The surface that this nanobody covers on its target, a sugar metabolism cluster protein, is made of a strand, one face of a helix and a loop at the end of the chain. It mixes hydrophobic side chains with acidic and basic ones.

Target sequence: MADDDEGANLLIEVTKDFGETYAEVQAWAVPPSDRYPDGIKYSMQYGTTDGKTIIRYDNFPDHPGAAPHHKHLSNGKIEDIEFSGLEALYDRFKQEVRDHGEHW

Starting nanobody: EVQLVESGGGVVQPGGSLRLSCAASGFTVSDNVMYWYRQAAGIERELIASILSSGSTYYVDSVKGRFTISRDNSENTMYLQMNSLRAEDTGLYYCAALANRRGVFREYWGQGTLVTVSS

Predicted structure:
């Protein structure tokens, strides 16, 4: 049985440098499975260059109690997010990064 | 392979109108997310409008109601109709896309077209 990265094909790859912060968006087509039933895996991260996560959107299944699509906040909380496809989610993520004051 | 070329910039008086074009090659405009950005002198380049492949649009508050993003698949071109122009709209206008190259979507940028609104 394949792990998360076996059989994966990169779909989106965007990296932005804001100086002391950054954004990194990666998405993959993966074989559909119980972990990724729609065949999509992604991580959209906005953080500091010294390693602190400010916001991350992902659908990683390793967070008990979290919805399949969720965001991680800097205070450690996890919130549900709606998923209407990667395109809409990418645009929503960019907006949230801009709402933190970045010029993206 | 992917290329974005802006045109239609120029000098216009306050209250005037311009239509910017972004001719795309290497991808189909209606299948991808496309963006307009502007950069005024001395500030960072900022998003002003976007259009999703679905046709859904977004505008920042400062242009909402004055600017309209659209696209024409037969010309493979995105447009920005700018009405009621103000001095603060002066800047270099870029188009951008989240577009597929070699099977992977990445951001691509045009070279920019200059809009000057002089009072």
């Amino acid at each position: 049985m394949a792990d998360d990265d076996e059989g994966a094909n990169l779909l989106i790859e965007v990296t932005k440098d804001f100086g002391e912060t950054y954004a990194e968006v990666q998405a993959w087509a993966v074989p559909p499975s119980d972990r990724y039933p729609d065949g999509i895996k992604y991580s959209m991260q906005y953080g500091t260059t010294d390693g602190k996560t400010i916001i991350r959107y992902d659908n990683f299944p390793d967070h008990p109690g979290a919805a399949p699509h969720h965001k991680h906040l800097s205070n450690g909380k996890i919130e549900d997010i709606e998923f209407s496809g990667l395109e809409a989610l990418y645009d929503r993520f960019k907006q949230e990064v801009r709402d933190h004051g970045e010029h993206w | 392979e992917v290329q974005l070329v802006e045109s239609g910039g120029g000098v216009v008086q306050p209250g005037g109108s311009l239509r910017l074009s972004c001719a795309a090659s290497g991808f189909t405009v209606s299948d991808n997310v496309m963006y307009w950005y502007r950069q005024a002198a001395g500030i960072e380049r900022e998003l002003i409008a976007s259009i999703l492949s679905s046709g859904s649009t977004y505008y920042v508050d400062s242009v909402k109601g004055r600017f309209t993003i659209s696209r024409d698949n037969s010309e493979n071109t995105m447009y920005l109709q700018m009405n009621s122009l103000r001095a603060e709209d002066t800047g270099l206008y870029y188009c951008a896309a989240l577009a597929n190259r070699r099977g992977v979507f990445r951001e691509y940028w045009g070279q920019g077209t200059l809009v000057t609104v002089s009072s």

All structures and changes in binding described here come from computation, and none is measured in the lab. Residues are numbered sequentially along each chain, without an antibody numbering scheme.

At the start, the nanobody's CDR1 and CDR2 loops meet E87 and D91 on the target helix. CDR3 runs along the target strand from L10 to K16 and also reaches Y90 and K94 on the helix. Framework residues touch target K94, R98, H103 and W104. Each mutant is built on the best design so far, called the template, and is compared with it. Changes always refer to nanobody residues.

As a result of S53K, much of the predicted affinity toward the target is lost. In the template, this CDR2 serine hydrogen bonds to target E87 through both its backbone and its side chain. A lysine might seem a natural partner for a glutamate, yet it makes neither bond and hardly reaches E87. The site appears to reward a short, well-placed hydroxyl more than an opposite charge.

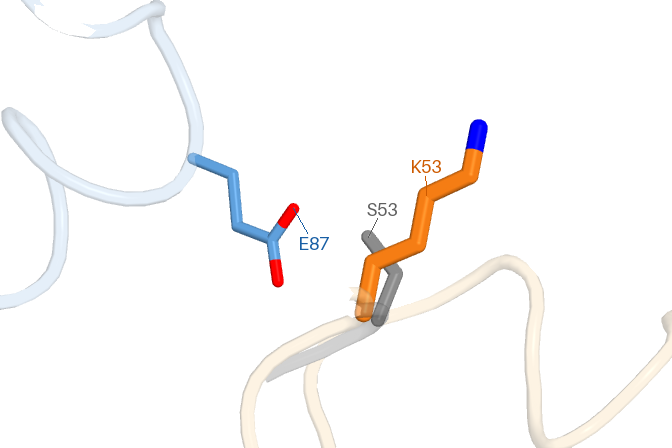
S53K beside target E87, with the old side chain in gray, the new one in orange and the target's residues in blue. In every panel, a dashed line is a polar contact in that particular model; the text counts only contacts that most of the models share.

The effect of L98V/F105W is a reduction in modelled target engagement. In the template's CDR3, L98 rests on target Y90, while F105 lies against target L11 and I12 and pairs its backbone with L11 and E13. The mutant docks differently, with V98 on target F60 and W105 against target Q45 and R56. Either the shorter aliphatic side chain or the larger ring could be what unsettles the original fit.

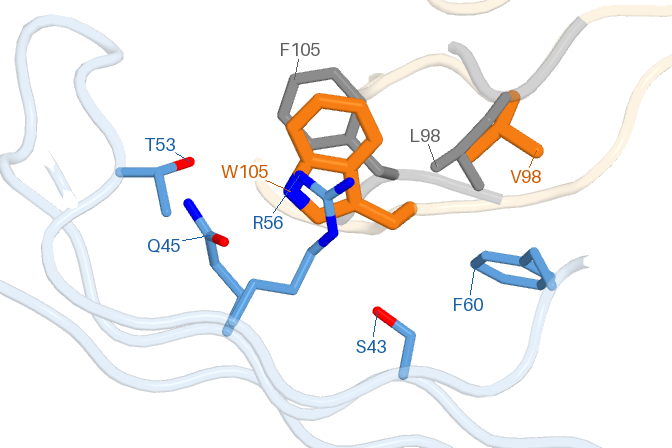
L98V/F105W with target Q45, R56 and F60, the template laid onto the mutant's pose.

Once V104Y is made, the predicted interaction with the target is severely undermined. The CDR3 valine sits against target L10 and I12, two hydrophobic side chains on the same face of the strand. Tyrosine keeps L10 but trades I12 for L11 and E13, and nanobody E107 gains a contact with target W104. The contacts alone do not explain so large a drop, though the ring may be too bulky to lie comfortably here.

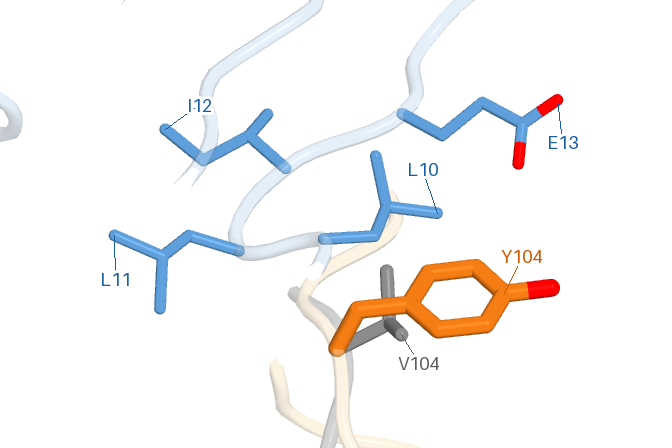
V104Y along target L10, L11, I12 and E13.

The S53K/G103V mutant is expected to be a far worse binder. It has no reliable placement on the target, so its contacts cannot be read. It removes the serine that bonds to target E87 and enlarges a CDR3 glycine that only grazes target L10 and L11. Since S53K is very costly by itself, little can be concluded about G103V.

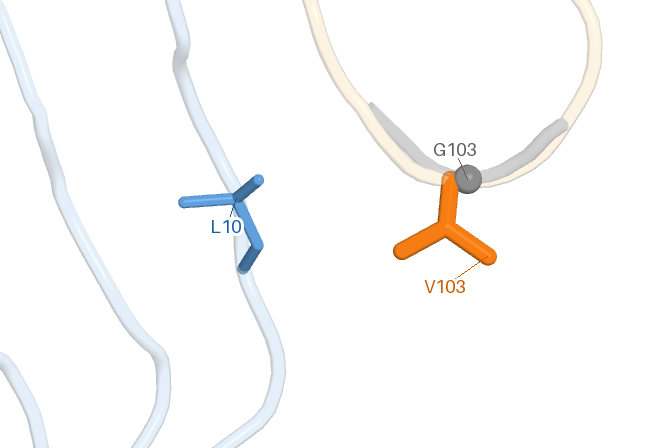
G103V near target L10.

As a result of V33K, computed affinity falls. The CDR1 valine leans on target E87, and lysine keeps that contact while adding a salt bridge to target D91. Elsewhere, however, nanobody S53 loses its backbone hydrogen bond to E87, and framework L47 comes away from target R98. The new charge pair seems not to repay what is disturbed around it.

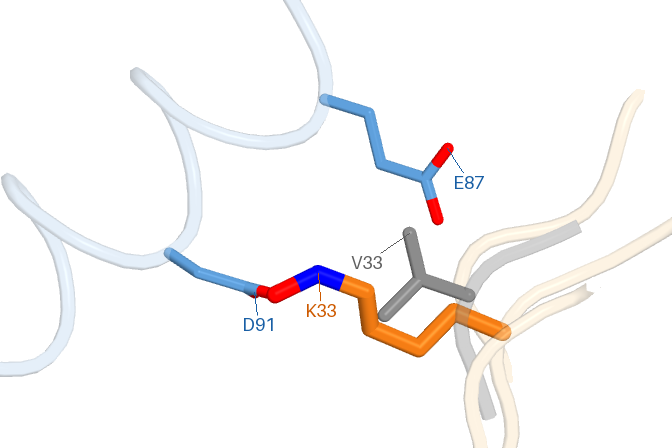
V33K with target E87 and D91.

With V33L, predicted target engagement is greatly improved relative to the template. Where valine touches only target E87, leucine lies against E87, Y90 and D91, and its backbone gains a hydrogen bond to E87. One extra carbon probably lets this uncharged side chain fill the space along a turn of the helix while neighbouring contacts stay intact. This mutant becomes the template.

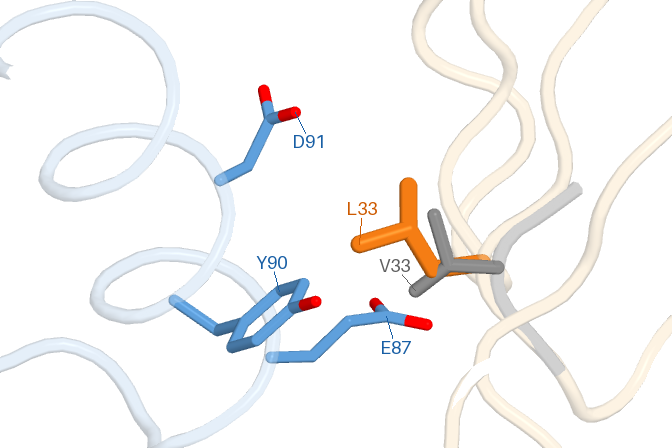
V33L with target E87, Y90 and D91.

Once N100P/F105Y is made in CDR3, the modelled interaction is strengthened. Position 100 has no consistent contact with the target as either asparagine or proline. Y105 repeats what phenylalanine does, pairing its backbone with target L11 and E13 and covering L11 and I12, while nanobody V104 loses its contact with I12. These contacts do not account for the gain. Proline may stiffen the loop in a useful shape, but neither change is tested alone. Both join L33 in the template.

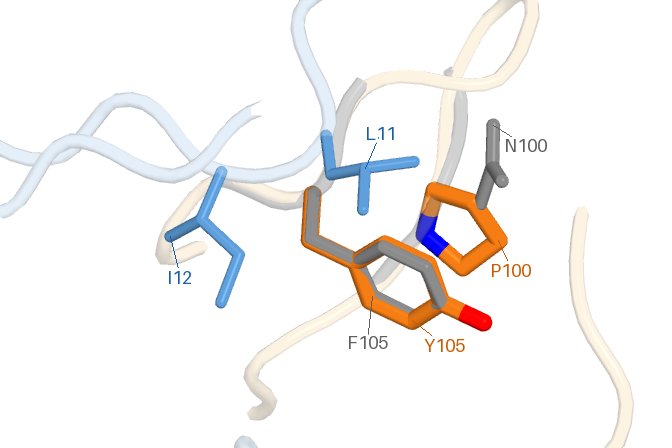
N100P/F105Y with target L11 and I12.

L52V/R106L is predicted to give a much weaker binder. In CDR2, L52 rests on target E87, whereas the shorter valine only brushes E87 and D91. In CDR3, leucine at 106 still touches target E13 but cannot replace the arginine's salt bridge. Nanobody V104 regains target I12, but E107 no longer lies against target Y90. Both the helix side and the strand side give something up, and the cost cannot be divided between them.

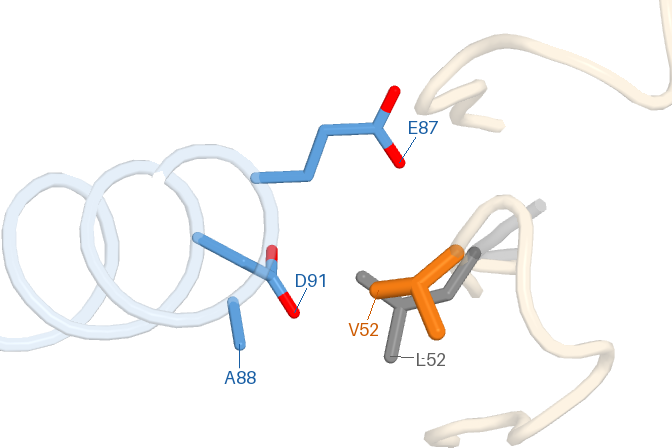
L52V with target E87, A88 and D91.

As a result of Y58W/E107G, expected affinity drops sharply, and no dependable docking arrangement emerges. The template's E107, in CDR3, forms salt bridges with target K16 and K94, hydrogen bonds to target Y90 and W104, and touches target V14. It thus ties strand, helix and loop together, which glycine has no side chain to do. Y58 in CDR2 only skims target Q95 and R98, so the missing glutamate is the likelier cause, although the tryptophan may contribute.

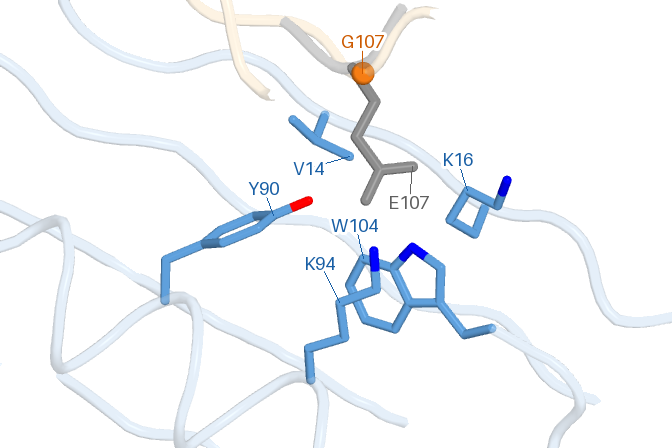
E107G laid onto the template's pose, among target V14, K16, Y90, K94 and W104.

The effect of L33S/Y105L on computed target engagement is a large reduction. Serine at 33 adds a side-chain hydrogen bond to target E87 but gives up the leucine's contacts with Y90 and D91. Leucine at 105 keeps the backbone pairing and target I12, but no longer packs against L11. Nearby, nanobody Y35 shifts its packing from target K94 to D91, V104 regains target I12, and E107 loses its packing with target Y90. The extra hydrogen bond apparently cannot make up for the surface that the two larger side chains cover.

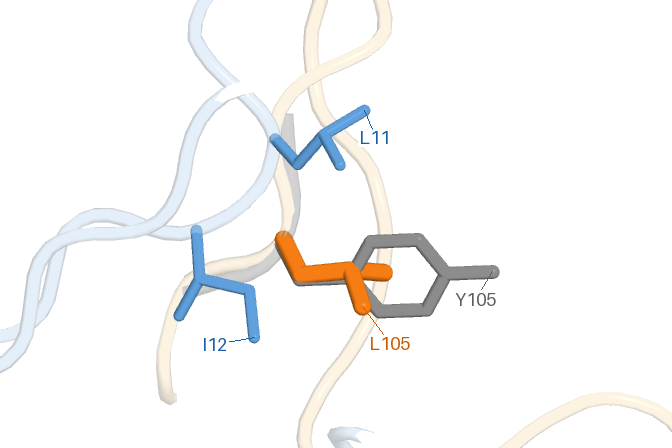
Y105L with target L11 and I12.

Once L33K/E107F is made, the predicted interaction is badly undermined, and the nanobody's position becomes uncertain. Lysine, already unfavourable at 33 in comparison with valine, now displaces the leucine on the helix. Phenylalanine at 107 puts an uncharged ring where a carboxylate pairs with target K16 and K94. Either change could plausibly do serious harm.

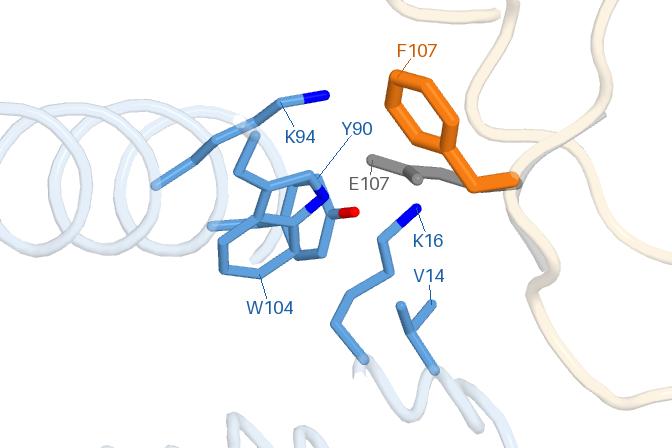
E107F laid onto the template's pose, with target V14, K16, Y90, K94 and W104.

V104I/Y105F is predicted to be roughly neutral for binding. Isoleucine touches target L10 just as valine does. Phenylalanine retains the backbone bonds to target L11 and E13 and the contact with I12, though its packing against L11 lapses. This suggests that position 104 accepts a similar branched side chain and that the hydroxyl at 105 is dispensable, unless the two changes offset each other. The template keeps V104 and Y105.

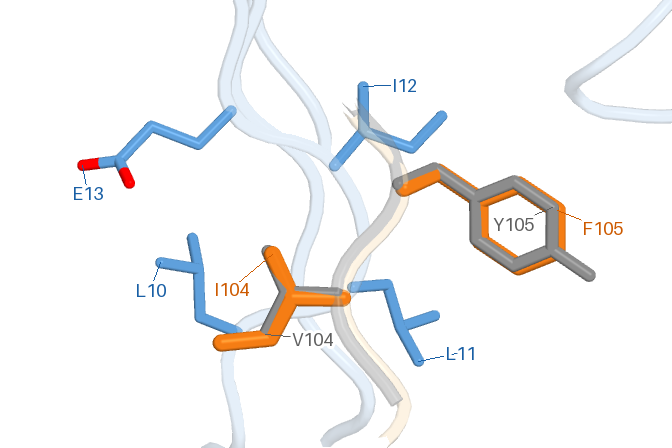
V104I/Y105F along target L10, L11, I12 and E13.

As a result of Y35D/Y105M, a great deal of modelled affinity is lost, and the complex has no well-defined arrangement. In the template, Y35 of CDR1 hydrogen bonds to target D91 and lies against K94. Aspartate is much shorter and would bring a negative charge toward D91. Methionine, meanwhile, removes the ring that covers target L11 and I12. Both are reasonable explanations, and this mutant does not separate them.

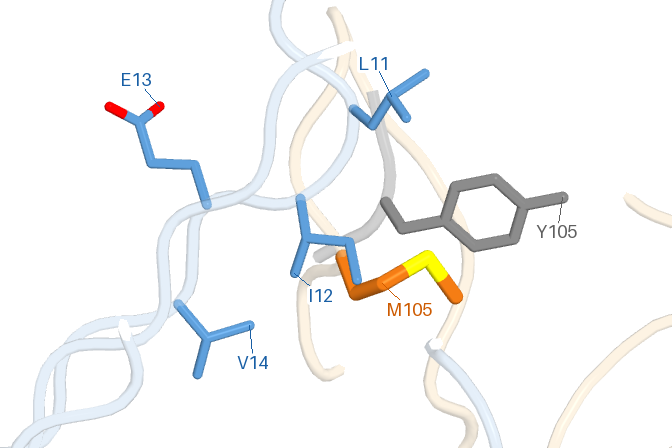
Y105M laid onto the template's pose, beside target L11, I12, E13 and V14.

With R106K, predicted target engagement is comparable to the template's. Lysine preserves the salt bridge to target E13 and also rests against that residue. A long, positively charged side chain seems to be what this CDR3 position needs, with little preference between the two. The template retains arginine.

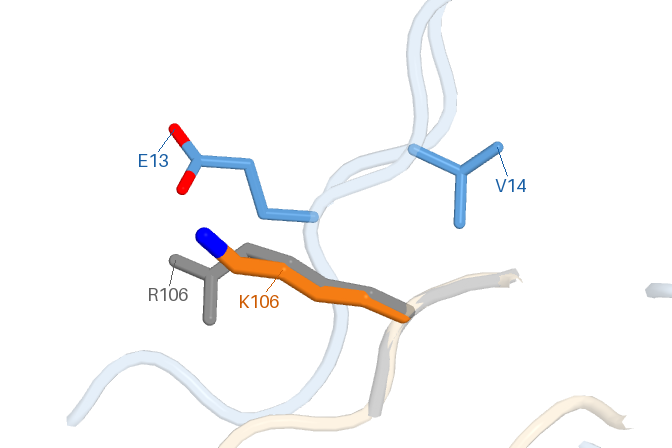
R106K with target E13 and V14.

Once Y35Q/V104T is made, the computed interaction is greatly weakened, leaving no trustworthy view of the contacts. Glutamine can form hydrogen bonds, but lacks the reach and flat ring that tyrosine presents to target D91 and K94. Threonine has the shape of valine but would bring a hydroxyl to the hydrophobic target L10. Both replacements of Y35 fare poorly, which hints that the tyrosine matters, though each comes with a second change.

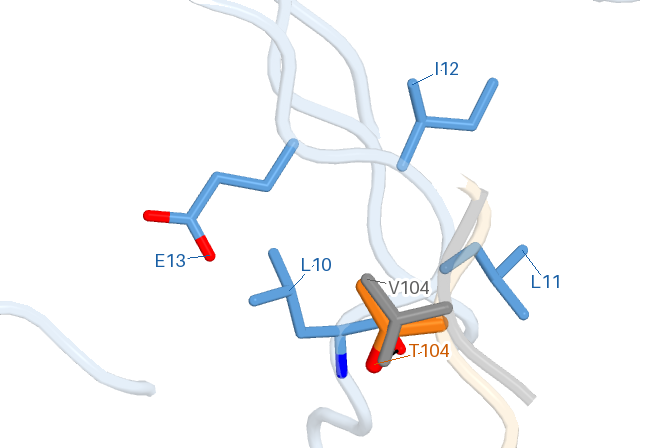
V104T along target L10, L11, I12 and E13.

E107D is expected to make a far poorer binder. Aspartate has the same charge as glutamate and is just one methylene shorter, yet the network with target K16, Y90, K94 and W104 disappears. The nanobody shifts, and D107 pairs with target Y36 and K41 instead. Nanobody L33 also loses its backbone bond to target E87, and framework Y37 its bond to target K94. Because this change stands alone, it suggests that position 107 needs reach as well as charge.

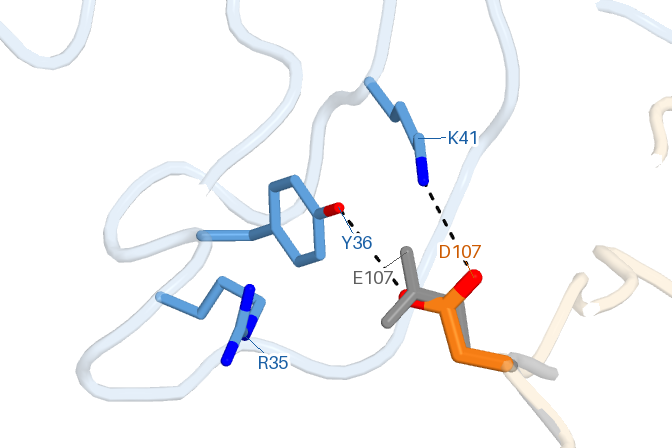
E107D with target R35, Y36 and K41, the template laid onto the mutant's pose.

As a result of L33G/S53R, predicted affinity falls steeply. Both positions keep their backbone hydrogen bonds to target E87, but glycine gives up all of the leucine's packing on the helix, and arginine does not reproduce the serine's side-chain bond. Packing also lapses between nanobody Y35 and target K94, and between nanobody E107 and target Y90. As with lysine, a long basic side chain at 53 forms no salt bridge with E87.

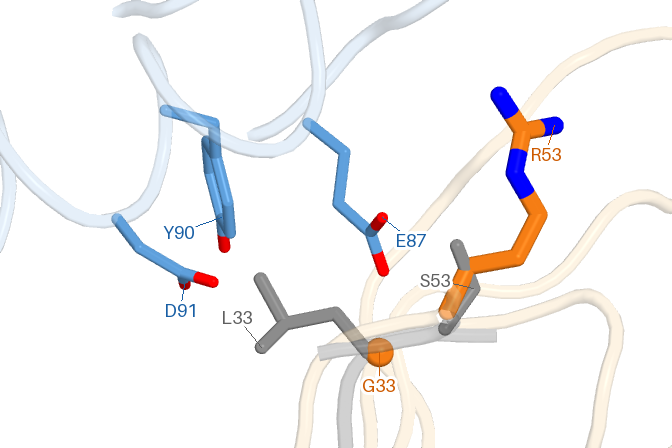
L33G/S53R with target E87, Y90 and D91.

The best design overall carries V33L/N100P/F105Y. It is predicted to bind far better than the starting nanobody, and its interface is modelled with confidence.

Final nanobody: EVQLVESGGGVVQPGGSLRLSCAASGFTVSDNLMYWYRQAAGIERELIASILSSGSTYYVDSVKGRFTISRDNSENTMYLQMNSLRAEDTGLYYCAALAPRRGVYREYWGQGTLVTVSS

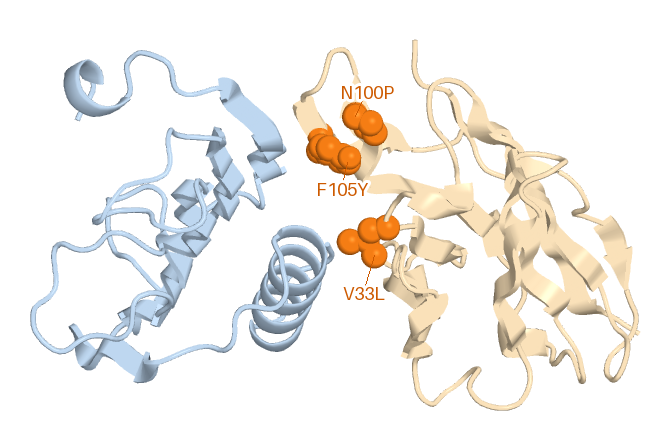
The whole final complex, with the target in pale blue, the nanobody in pale orange and the side chains that differ from the start as orange spheres.

The predictions favour a binder that holds this target's helix and strand together. The link between them is a glutamate at nanobody position 107, long enough to reach target K16 and K94 while hydrogen bonding to Y90 and W104. On the helix, they favour leucine at 33, spread across target E87, Y90 and D91, which is the one gain traceable to a single change. They also favour serine at 53, bonded to target E87. Tyrosine at 35 and leucines at 52 and 98 look worth keeping, although that evidence comes only from paired changes.

Along the strand, the preferred CDR3 has a compact, branched hydrophobic residue at 104 against target L10, tyrosine or phenylalanine at 105 with its backbone paired to target L11 and E13, and arginine or lysine at 106 for the salt bridge to E13. Proline at 100 accompanies a predicted gain without steadily touching the target.

The predictions argue against shortening or neutralising the glutamate at 107, placing a large ring at 104, and trimming the side chains that lie on the helix. They also argue against putting basic residues at 33 or 53 simply because the target is acidic there. At those two positions, close packing and a well-placed hydrogen bond appear to count for more than opposite charge.